Target, a CxxH/CxxC protein from Brevibacillus: MAKTIVIQGKETPLHEEHPIRVSCMEHIETELDDYVNYHDVAPDTFSIDEVELGEIPATCMECNQPGKIVLLHVKGM

Starting antibody Fv: VH: QVQLVQSGAEVKKPGASVKVSCKAFGYNFTYYPIHWVRQAPGQGLEWVGWIFTNLGFTNYAQKFQGRVTMTRDTSISTAYMELSRLRSDDTAVYYCARIRRRSLGFAIWGQGTMVTVSS VL: DIQMTQSPSSVSASVGDRVTIACRASESISDKLNWYQQRPGKAPQLLIYAASNLQSGVPSRFSGSGSGTDFTLTINSLQPEDFATYYCQQSKSYPYTFGGGTKLEIK

Folding the sequences together gives this model.
């Protein structure tokens, strides 16, 4: 089942290999570091205001605070 | 070669402002935040804050909140730190720094910018 | 804020000695501890990241250990070029904070 997300008004496919992450300002460097370490690619970053998350929680995946930054590797970017 | 190059020394009077620049070379400027760290003469290191260069978000140590402004110009790969309402205990060398790949250690440092605040 | 307490504040040692520098965090920082060397008039240089990993180009006589709150930098077989000030730094949470420094004098 292919899932998509809207980034800056453009429909963007989601890949299990490069999952979407959501971070607050407190944890963004940890999330950047972890993304490279676990997925072997530097993620692209977007303001949460530029992303329509749908069912994905808009909260930091390291804590319960509101998310600010969305991380994923967008192929072709 | 990855490098951070800072603007030259500044002498300021109390109450003035200073703006220090940090130009990045040899890597994609928007992939890494730029941190600012200062060191008063004969003293230790003190973290001032950082700017997330891609999106412009900032995080400042509480001590500097309200007096520091960090900005960047991605078209020339340059970060800036402006400190206002200067006082004599702001006299320090100000460094910009970048983390290494795959960890949060500061592997790349600018050469430092001496800011002297004298009455 | 997480306070970093570094000891000793200074140490005199001879070439060939083993020197140990301690750093203690006011709360657990897991392995998010970095060590820097600063020679007079120069910017700091990263020695150790994530408590125990040697930065590229750093001689193997340097090593780091510890986790949680108590960390150690060890210099085996001290060399004349090791005269410098050493700082620990936590990168667990903002504001990032440094130890007060350890000045190493070679005698």
């Amino acid at each position: 089942m292919a899932k998509t997300i809207v980034i800056q008004g453009k429909e963007t496919p989601l890949h299990e290999e490069h999952p979407i992450r959501v971070s607050c300002m407190e944890h963004i460097e940890t999330e950047l570091d972890d993304y490279v370490n676990y997925h072997d690619v530097a993620p692209d970053t977007f303001s949460i205001d530029e992303v329509e998350l749908g069912e994905i929680p808009a909260t930091c995946m390291e804590c319960n605070q509101p998310g600010k930054i969305v991380l994923l590797h967008v192929k072709g970017m | 070669q990855v490098q951070l190059v800072q603007s030259g020394a500044e002498v300021k009077k109390p109450g003035a402002s200073v703006k220090v620049s940090c130009k990045a070379f040899g890597y994609n400027f928007t992939y890494y935040p730029i941190h600012w760290v200062r060191q008063a003469p004969g003293q230790g290191l003190e973290w001032v804050g950082w700017i997330f260069t891609n999106l412009g978000f900032t995080n400042y140590a509480q001590k500097f909140q309200g007096r520091v402004t960090m900005t960047r110009d991605t078209s020339i790969s340059t970060a800036y730190m402006e400190l206002s309402r200067l006082r004599s205990d702001d006299t320090a060398v100000y460094y910009c720094a970048r983390i290494r790949r795959r960890s949060l250690g500061f592997a790349i440092w600018g050469q430092g910018t001496m800011v002297t605040v004298s009455s | 804020d997480i306070q970093m307490t570094q000891s000793p504040s200074s140490v005199s040692a001879s070439v060939g000695d083993r020197v140990t520098i301690a750093c203690r965090a006011s709360e657990s920082i897991s392995d998010k501890l970095n060590w820097y060397q600063q020679r007079p008039g120069k910017a700091p240089q990263l020695l150790i990241y994530a408590a125990s990993n040697l930065q590229s180009g750093v001689p193997s006589r340097f090593s780091g250990s510890g986790s949680g709150t108590d960390f150690t930098l060890t210099i085996n077989s001290l060399q004349p070029e090791d005269f410098a000030t050493y700082y620990c730094q936590q990168s667990k949470s903002y504001p990032y904070t440094f130890g007060g420094g350890t000045k190493l004098e070679i005698k």

The site spans a helical stretch from Met25 to Asn37, rich in acidic and hydrophobic residues, and reaches the loop residue Ala42 and strand residues Thr45 to Ser47, Lys68 and Ile69. Antibody residues carry H: (heavy) or L: (light), target residues have no prefix, and numbering is sequential along each chain. All structures and binding outcomes here come from computation, not measurement. Each design edits the template, the best design so far.

## Design 1

H:Pro33 rests on Glu29, H:Asn54 hydrogen-bonds to Thr45, and L:Tyr94 bonds to Glu26 and Glu29. What do H:proline 33 to glutamate, H:asparagine 54 to serine and L:tyrosine 94 to phenylalanine do to the interaction?

Result: They greatly loosen the predicted interaction, and no reliable complex emerges. Adding negative charge and removing a hydroxyl beside Glu29 may both contribute.

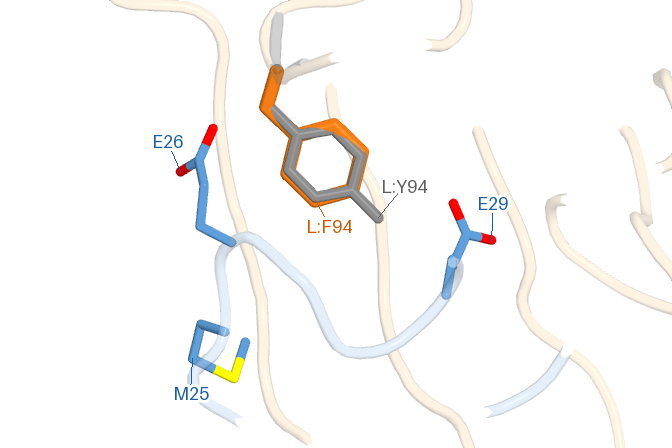
L:tyrosine 94 (gray) to phenylalanine (orange), overlaid on the earlier pose, with target Met25, Glu26 and Glu29 (blue). In every panel, a dashed line is a polar contact in that particular model; the text follows the consensus of the predictions, so the two can differ.

## Design 2

H:Phe52 contacts Thr45 and Ile69, H:Thr58 grazes Met25, and H:Arg102 touches Val36 and pairs with Asp40. Are H:phenylalanine 52 to glutamine, H:threonine 58 to isoleucine and H:arginine 102 to phenylalanine tolerated without loss of affinity?

Result: No, much predicted affinity is lost. The antibody's placement becomes uncertain, perhaps because an aromatic contact and a salt bridge go together.

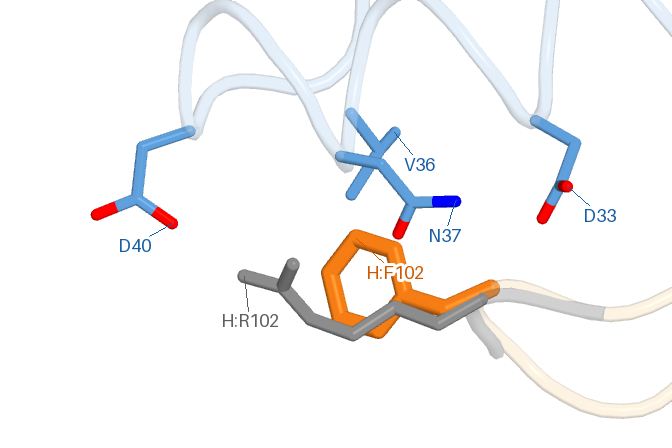
H:arginine 102 to phenylalanine, overlaid on the earlier pose, near Val36 and Asp40.

## Design 3

H:Arg101, in CDR-H3, only brushes Val36. Is H:arginine 101 to phenylalanine bad news for binding?

Result: No, it is very good news for predicted binding, and this becomes the template. The ring lies against Leu32 and Val36, while H:Leu104 gains contact with Asp33. Covering that hydrophobic helix patch probably explains the gain.

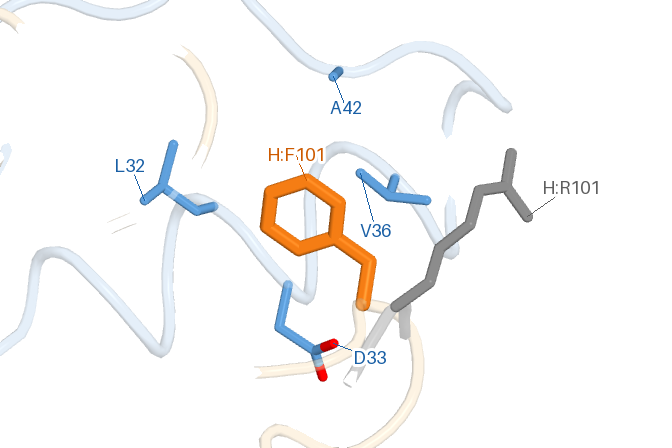
H:arginine 101 to phenylalanine, near Leu32, Asp33 and Val36.

## Design 4

H:Phe52, in CDR-H2, now rests on Ile28 and Thr45. Is binding diminished by H:phenylalanine 52 to histidine?

Result: Yes, predicted binding is sharply diminished. Histidine keeps Thr45 and trades Ile28 for Ile69. A smaller, more polar ring seems ill suited to this largely nonpolar surface.

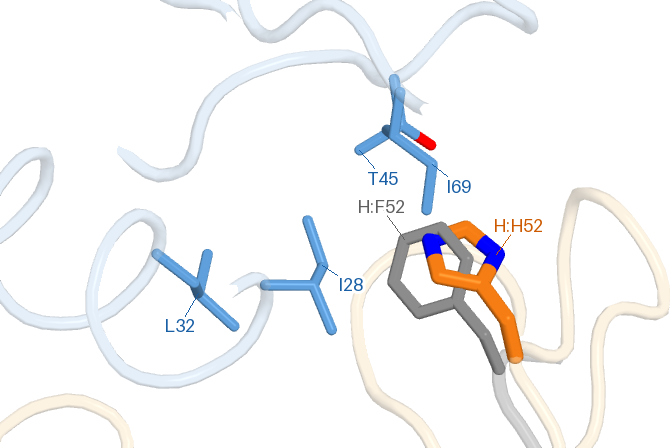
H:phenylalanine 52 to histidine, near Ile28, Thr45 and Ile69.

## Design 5

H:Phe57, in CDR-H2, lies against Met25, Lys68 and Ile69. What is the verdict on H:phenylalanine 57 to glutamine: tighter, looser or the same?

Result: Much looser, by prediction. Glutamine retains Met25 and Ile69 but loses Lys68, and H:Phe101 leaves Leu32. A flexible amide probably cannot replace a broad hydrophobic face.

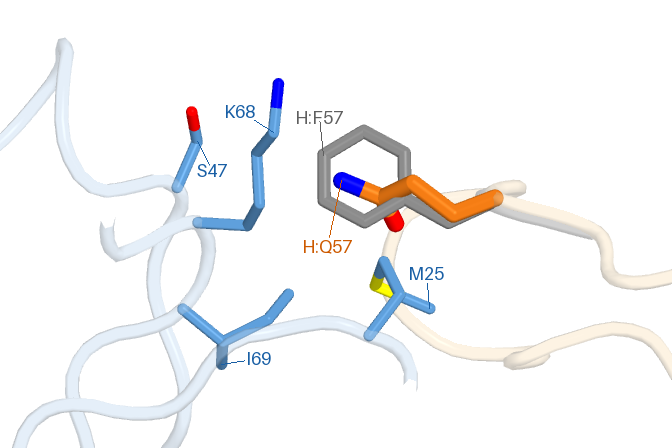
H:phenylalanine 57 to glutamine, near Met25, Lys68 and Ile69.

## Design 6

H:Leu104, in CDR-H3, contacts Glu29 and Asp33. Does H:leucine 104 to histidine bind worse than the template?

Result: Yes, it is predicted to bind worse. Histidine touches Glu29 and Thr30 and bonds to the Thr30 backbone, but loses Asp33, while H:Phe101 loses Leu32. The new bond apparently does not repay the lost packing.

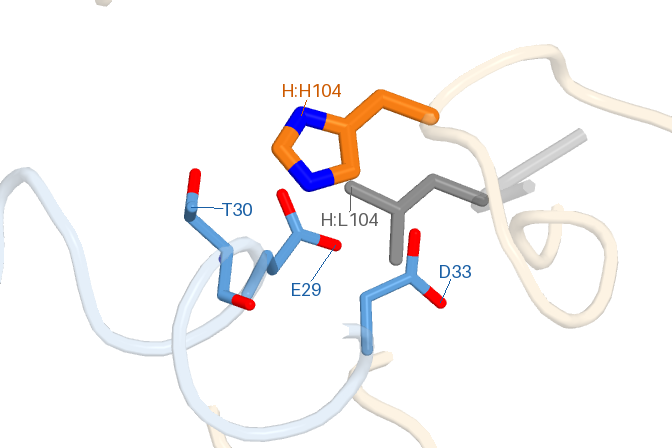
H:leucine 104 to histidine, near Glu29, Thr30 and Asp33.

## Design 7

H:Phe101 covers Leu32 and Val36. What does H:phenylalanine 101 to glycine do to the interaction?

Result: It loosens the modelled interaction. Glycine merely grazes Asp33, although H:Phe52 picks up Leu32. Removing the side chain likely uncovers Val36 and makes the loop floppier.

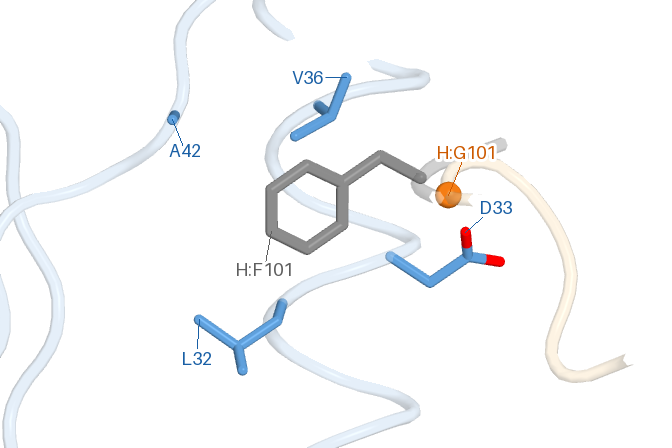
H:phenylalanine 101 to glycine, near Leu32, Asp33 and Val36.

## Design 8

L:Tyr94, in CDR-L3, lies against Glu26, bonds to it through the backbone, and hydrogen-bonds to Glu29. Is L:tyrosine 94 to asparagine tolerated without loss of affinity?

Result: No, predicted affinity is lost. Asparagine makes no lasting target contact, probably because it is too short.

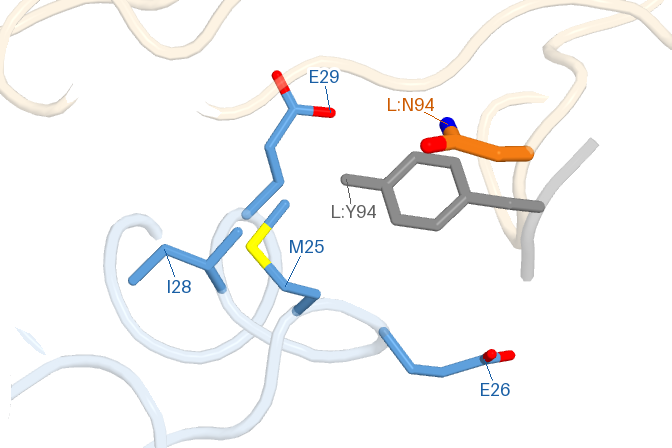
L:tyrosine 94 to asparagine, near Glu26 and Glu29.

## Design 9

H:Phe57 touches Met25, Lys68 and Ile69. Is H:phenylalanine 57 to histidine bad news for binding?

Result: Yes, very bad news for predicted binding. Histidine keeps only Met25; H:Phe101 also loses Leu32, and H:Arg102 its backbone bond to Asp33. Together with the glutamine result, this suggests a need for hydrophobic bulk, beyond simply a ring.

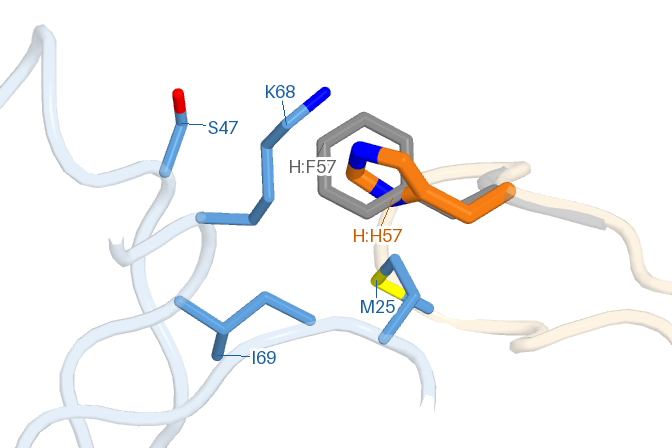
H:phenylalanine 57 to histidine, near Met25, Lys68 and Ile69.

## Design 10

H:Pro33 touches Glu29, H:Asn54 bonds to Thr45, and H:Leu104 contacts Glu29 and Asp33. With H:proline 33 to asparagine, H:asparagine 54 to tryptophan and H:leucine 104 to tyrosine, is binding tighter, looser or the same?

Result: Far looser, by prediction, with no dependable binding geometry. The larger rings may crowd the interface, but no single edit can be blamed.

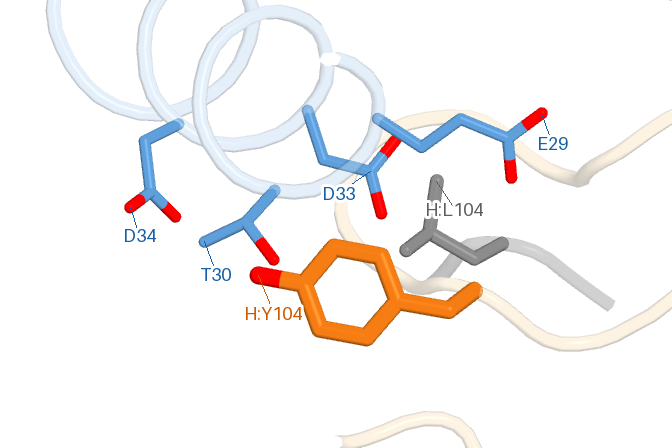
H:leucine 104 to tyrosine, near Glu29, Thr30 and Asp33.

## Design 11

L:Ser93, in CDR-L3, scarcely reaches Glu26. Does L:serine 93 to histidine bind worse than the template?

Result: No, predicted binding is comparable, and the template stays. Histidine hydrogen-bonds to Glu26, perhaps gaining only what it costs to displace water.

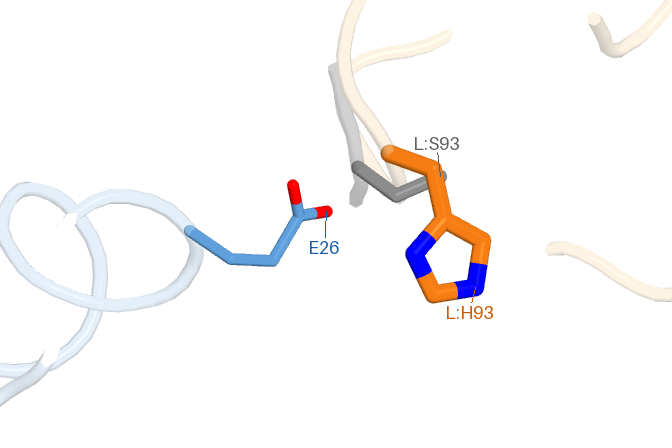
L:serine 93 to histidine, near Glu26.

## Design 12

In CDR-H3, H:Ile99 touches Glu29, the H:Ser103 backbone bonds to Asp33, and H:Leu104 contacts both. What do H:isoleucine 99 to leucine, H:serine 103 to lysine and H:leucine 104 to aspartate do to the interaction?

Result: They greatly loosen the computed interaction. H:Leu99 keeps Glu29, but H:Lys103 only skims the helix, H:Asp104 disengages, and H:Arg102 loses its salt bridge. Repulsion between aspartate and the acidic helix may contribute.

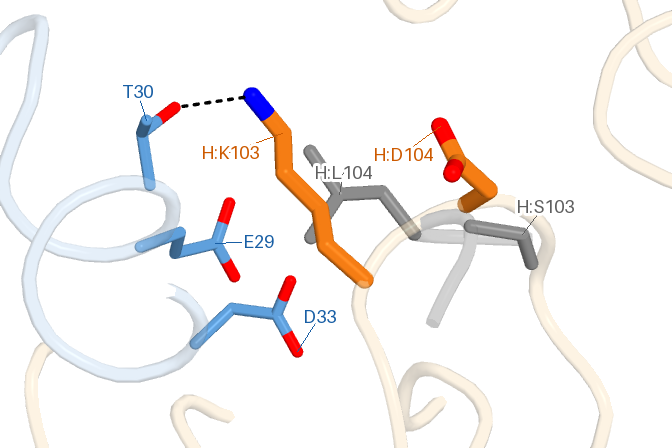
H:serine 103 to lysine and H:leucine 104 to aspartate, with the old binder overlaid on the new pose, near Glu29, Thr30 and Asp33.

## Design 13

H:Asn54 bonds to Thr45, H:Asn59 grazes Met25, and H:Ile99 touches Glu29. Are H:asparagine 54 to aspartate, H:asparagine 59 to tyrosine and H:isoleucine 99 to tryptophan tolerated without loss of affinity?

Result: No, predicted affinity falls. H:Tyr59 bonds to Glu26, and H:Trp99 bonds to Glu29 and touches Leu32. However, H:Asp54 holds Thr45 without reaching its backbone, H:Phe52 loses Ile28, and H:Phe101 loses Leu32. The new contacts may displace better ones.

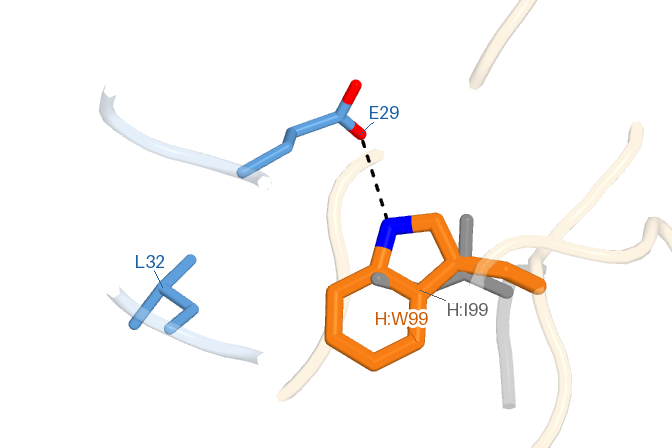
H:isoleucine 99 to tryptophan, near Glu29 and Leu32.

## Design 14

H:Asn54, in CDR-H2, hydrogen-bonds to the side chain and backbone of Thr45. Is H:asparagine 54 to histidine bad news for binding?

Result: No, the prediction is neither good nor bad, and asparagine stays. Histidine makes the same bonds, its ring nitrogens presumably standing in for the amide.

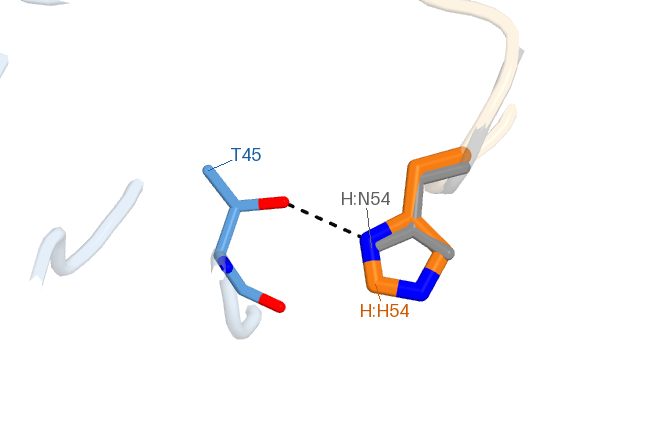
H:asparagine 54 to histidine, near Thr45.

## Design 15

H:Phe101 covers Leu32 and Val36, H:Ser103 bonds to Asp33, and L:Tyr94 engages Glu26 and Glu29. Is binding diminished by H:phenylalanine 101 to valine, H:serine 103 to tyrosine and L:tyrosine 94 to glutamine?

Result: Yes, predicted binding is greatly diminished. H:Tyr103 keeps the Asp33 bond and adds Asn37, but H:Val101 falls out of contact and L:Gln94 holds only Glu26. Those losses plausibly combine.

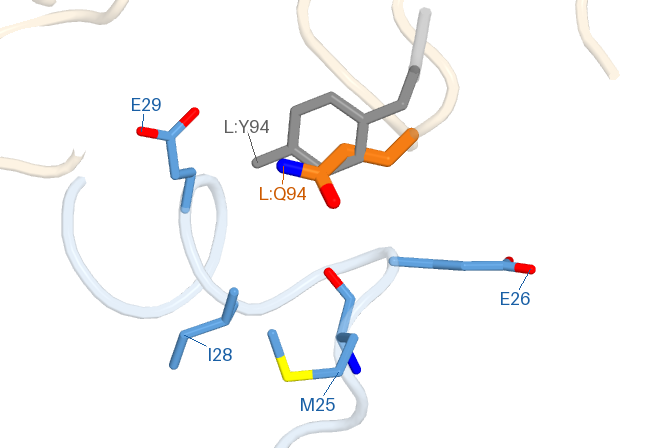
L:tyrosine 94 to glutamine, near Glu26 and Glu29.

## Design 16

H:Pro33, in CDR-H1, rests on Glu29. What is the verdict on H:proline 33 to isoleucine: tighter, looser or the same?

Result: Tighter, by prediction, and this becomes the template. Isoleucine still touches Glu29, H:His35 now packs there too, and H:Phe52 gains Leu32. Better packing apparently outweighs the hydrogen bonds lost from H:Ser103 to Asp33 and from L:Tyr94 and L:Tyr96 to Glu29.

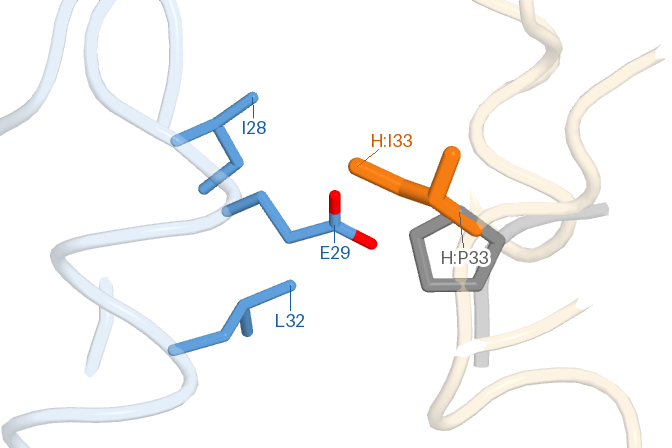
H:proline 33 to isoleucine, near Ile28, Glu29 and Leu32.

## Design 17

L:Tyr94 retains its packing and backbone bond with Glu26. Does L:tyrosine 94 to arginine bind worse than the template?

Result: Yes, predicted binding is worse. Arginine forms a salt bridge with Glu26 and bonds to the Met25 backbone, but H:His35 loses packing against Glu29, and H:Phe52 against Leu32. Charge pairing seems a poor substitute for the ring's fit.

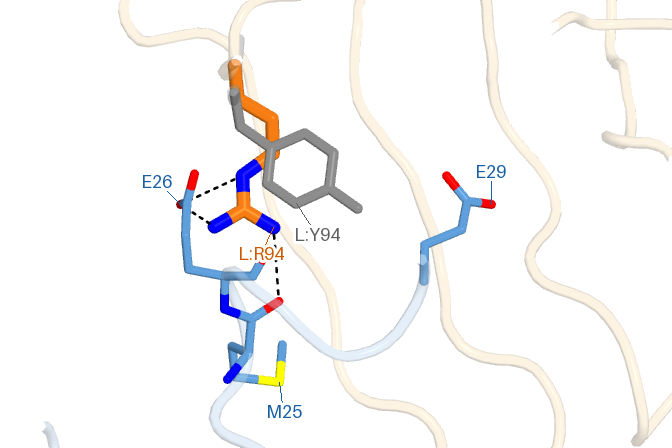
L:tyrosine 94 to arginine, near Met25, Glu26 and Glu29.

## Design 18

H:Phe101 contacts Leu32, Asp33 and Val36, H:Gly105 has no stable target contact, and L:Tyr96 grazes Glu29. What do H:phenylalanine 101 to arginine, H:glycine 105 to alanine and L:tyrosine 96 to arginine do to the interaction?

Result: They tighten the predicted interaction, and all are kept. H:Arg101 touches Val36 and bonds to Asn37, H:Phe57 gains Ser47, and L:Tyr94 regains Glu29, though H:Arg102 loses its salt bridge. H:Ala105 stays out of contact and L:Arg96 only brushes Glu29, so contacts do not fully explain the gain. A stiffer loop and positive charge near the acidic helix may help.

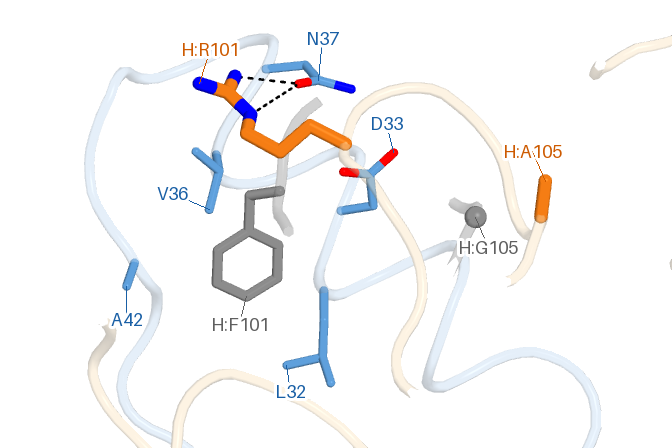
H:phenylalanine 101 to arginine and H:glycine 105 to alanine, near Leu32, Val36 and Asn37.

## The overall best

Design 18 is predicted to bind far better than the start. It carries H:Ile33, H:Ala105 and L:Arg96, with H:101 back to its original arginine.

Final sequence: VH: QVQLVQSGAEVKKPGASVKVSCKAFGYNFTYYIIHWVRQAPGQGLEWVGWIFTNLGFTNYAQKFQGRVTMTRDTSISTAYMELSRLRSDDTAVYYCARIRRRSLAFAIWGQGTMVTVSS VL: DIQMTQSPSSVSASVGDRVTIACRASESISDKLNWYQQRPGKAPQLLIYAASNLQSGVPSRFSGSGSGTDFTLTINSLQPEDFATYYCQQSKSYPRTFGGGTKLEIK

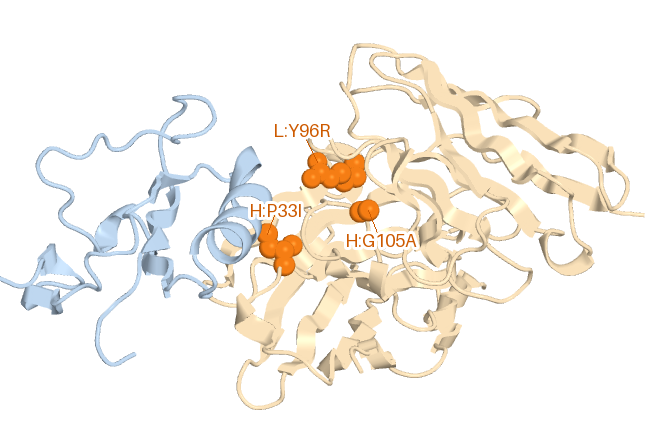
The final complex, with the target pale blue, the binder pale orange and side chains that differ from the start as orange spheres.

## What the target wants

The predictions favor hydrophobic packing, supported by polar contacts to the acidic helix. H:Phe52 and H:Phe57, alongside the unedited H:Trp50 and H:Leu55, cover the surface around Met25, Ile28 and Ile69. Around Glu29, they favor isoleucine at H:33, leucine at H:104 and tyrosine at L:94, with H:His35 supplying a hydrogen bond. Either asparagine or histidine at H:54 serves Thr45. H:101 appears to need a side chain long enough to reach Val36: phenylalanine wins as a lone edit, while arginine works in the final combination.

The predictions argue against polar replacements at H:52 and H:57, small residues at H:101, replacing L:Tyr94 and, more tentatively, adding acids facing the helix. An extra hydrogen bond or salt bridge is usually a poor trade when it costs existing packing.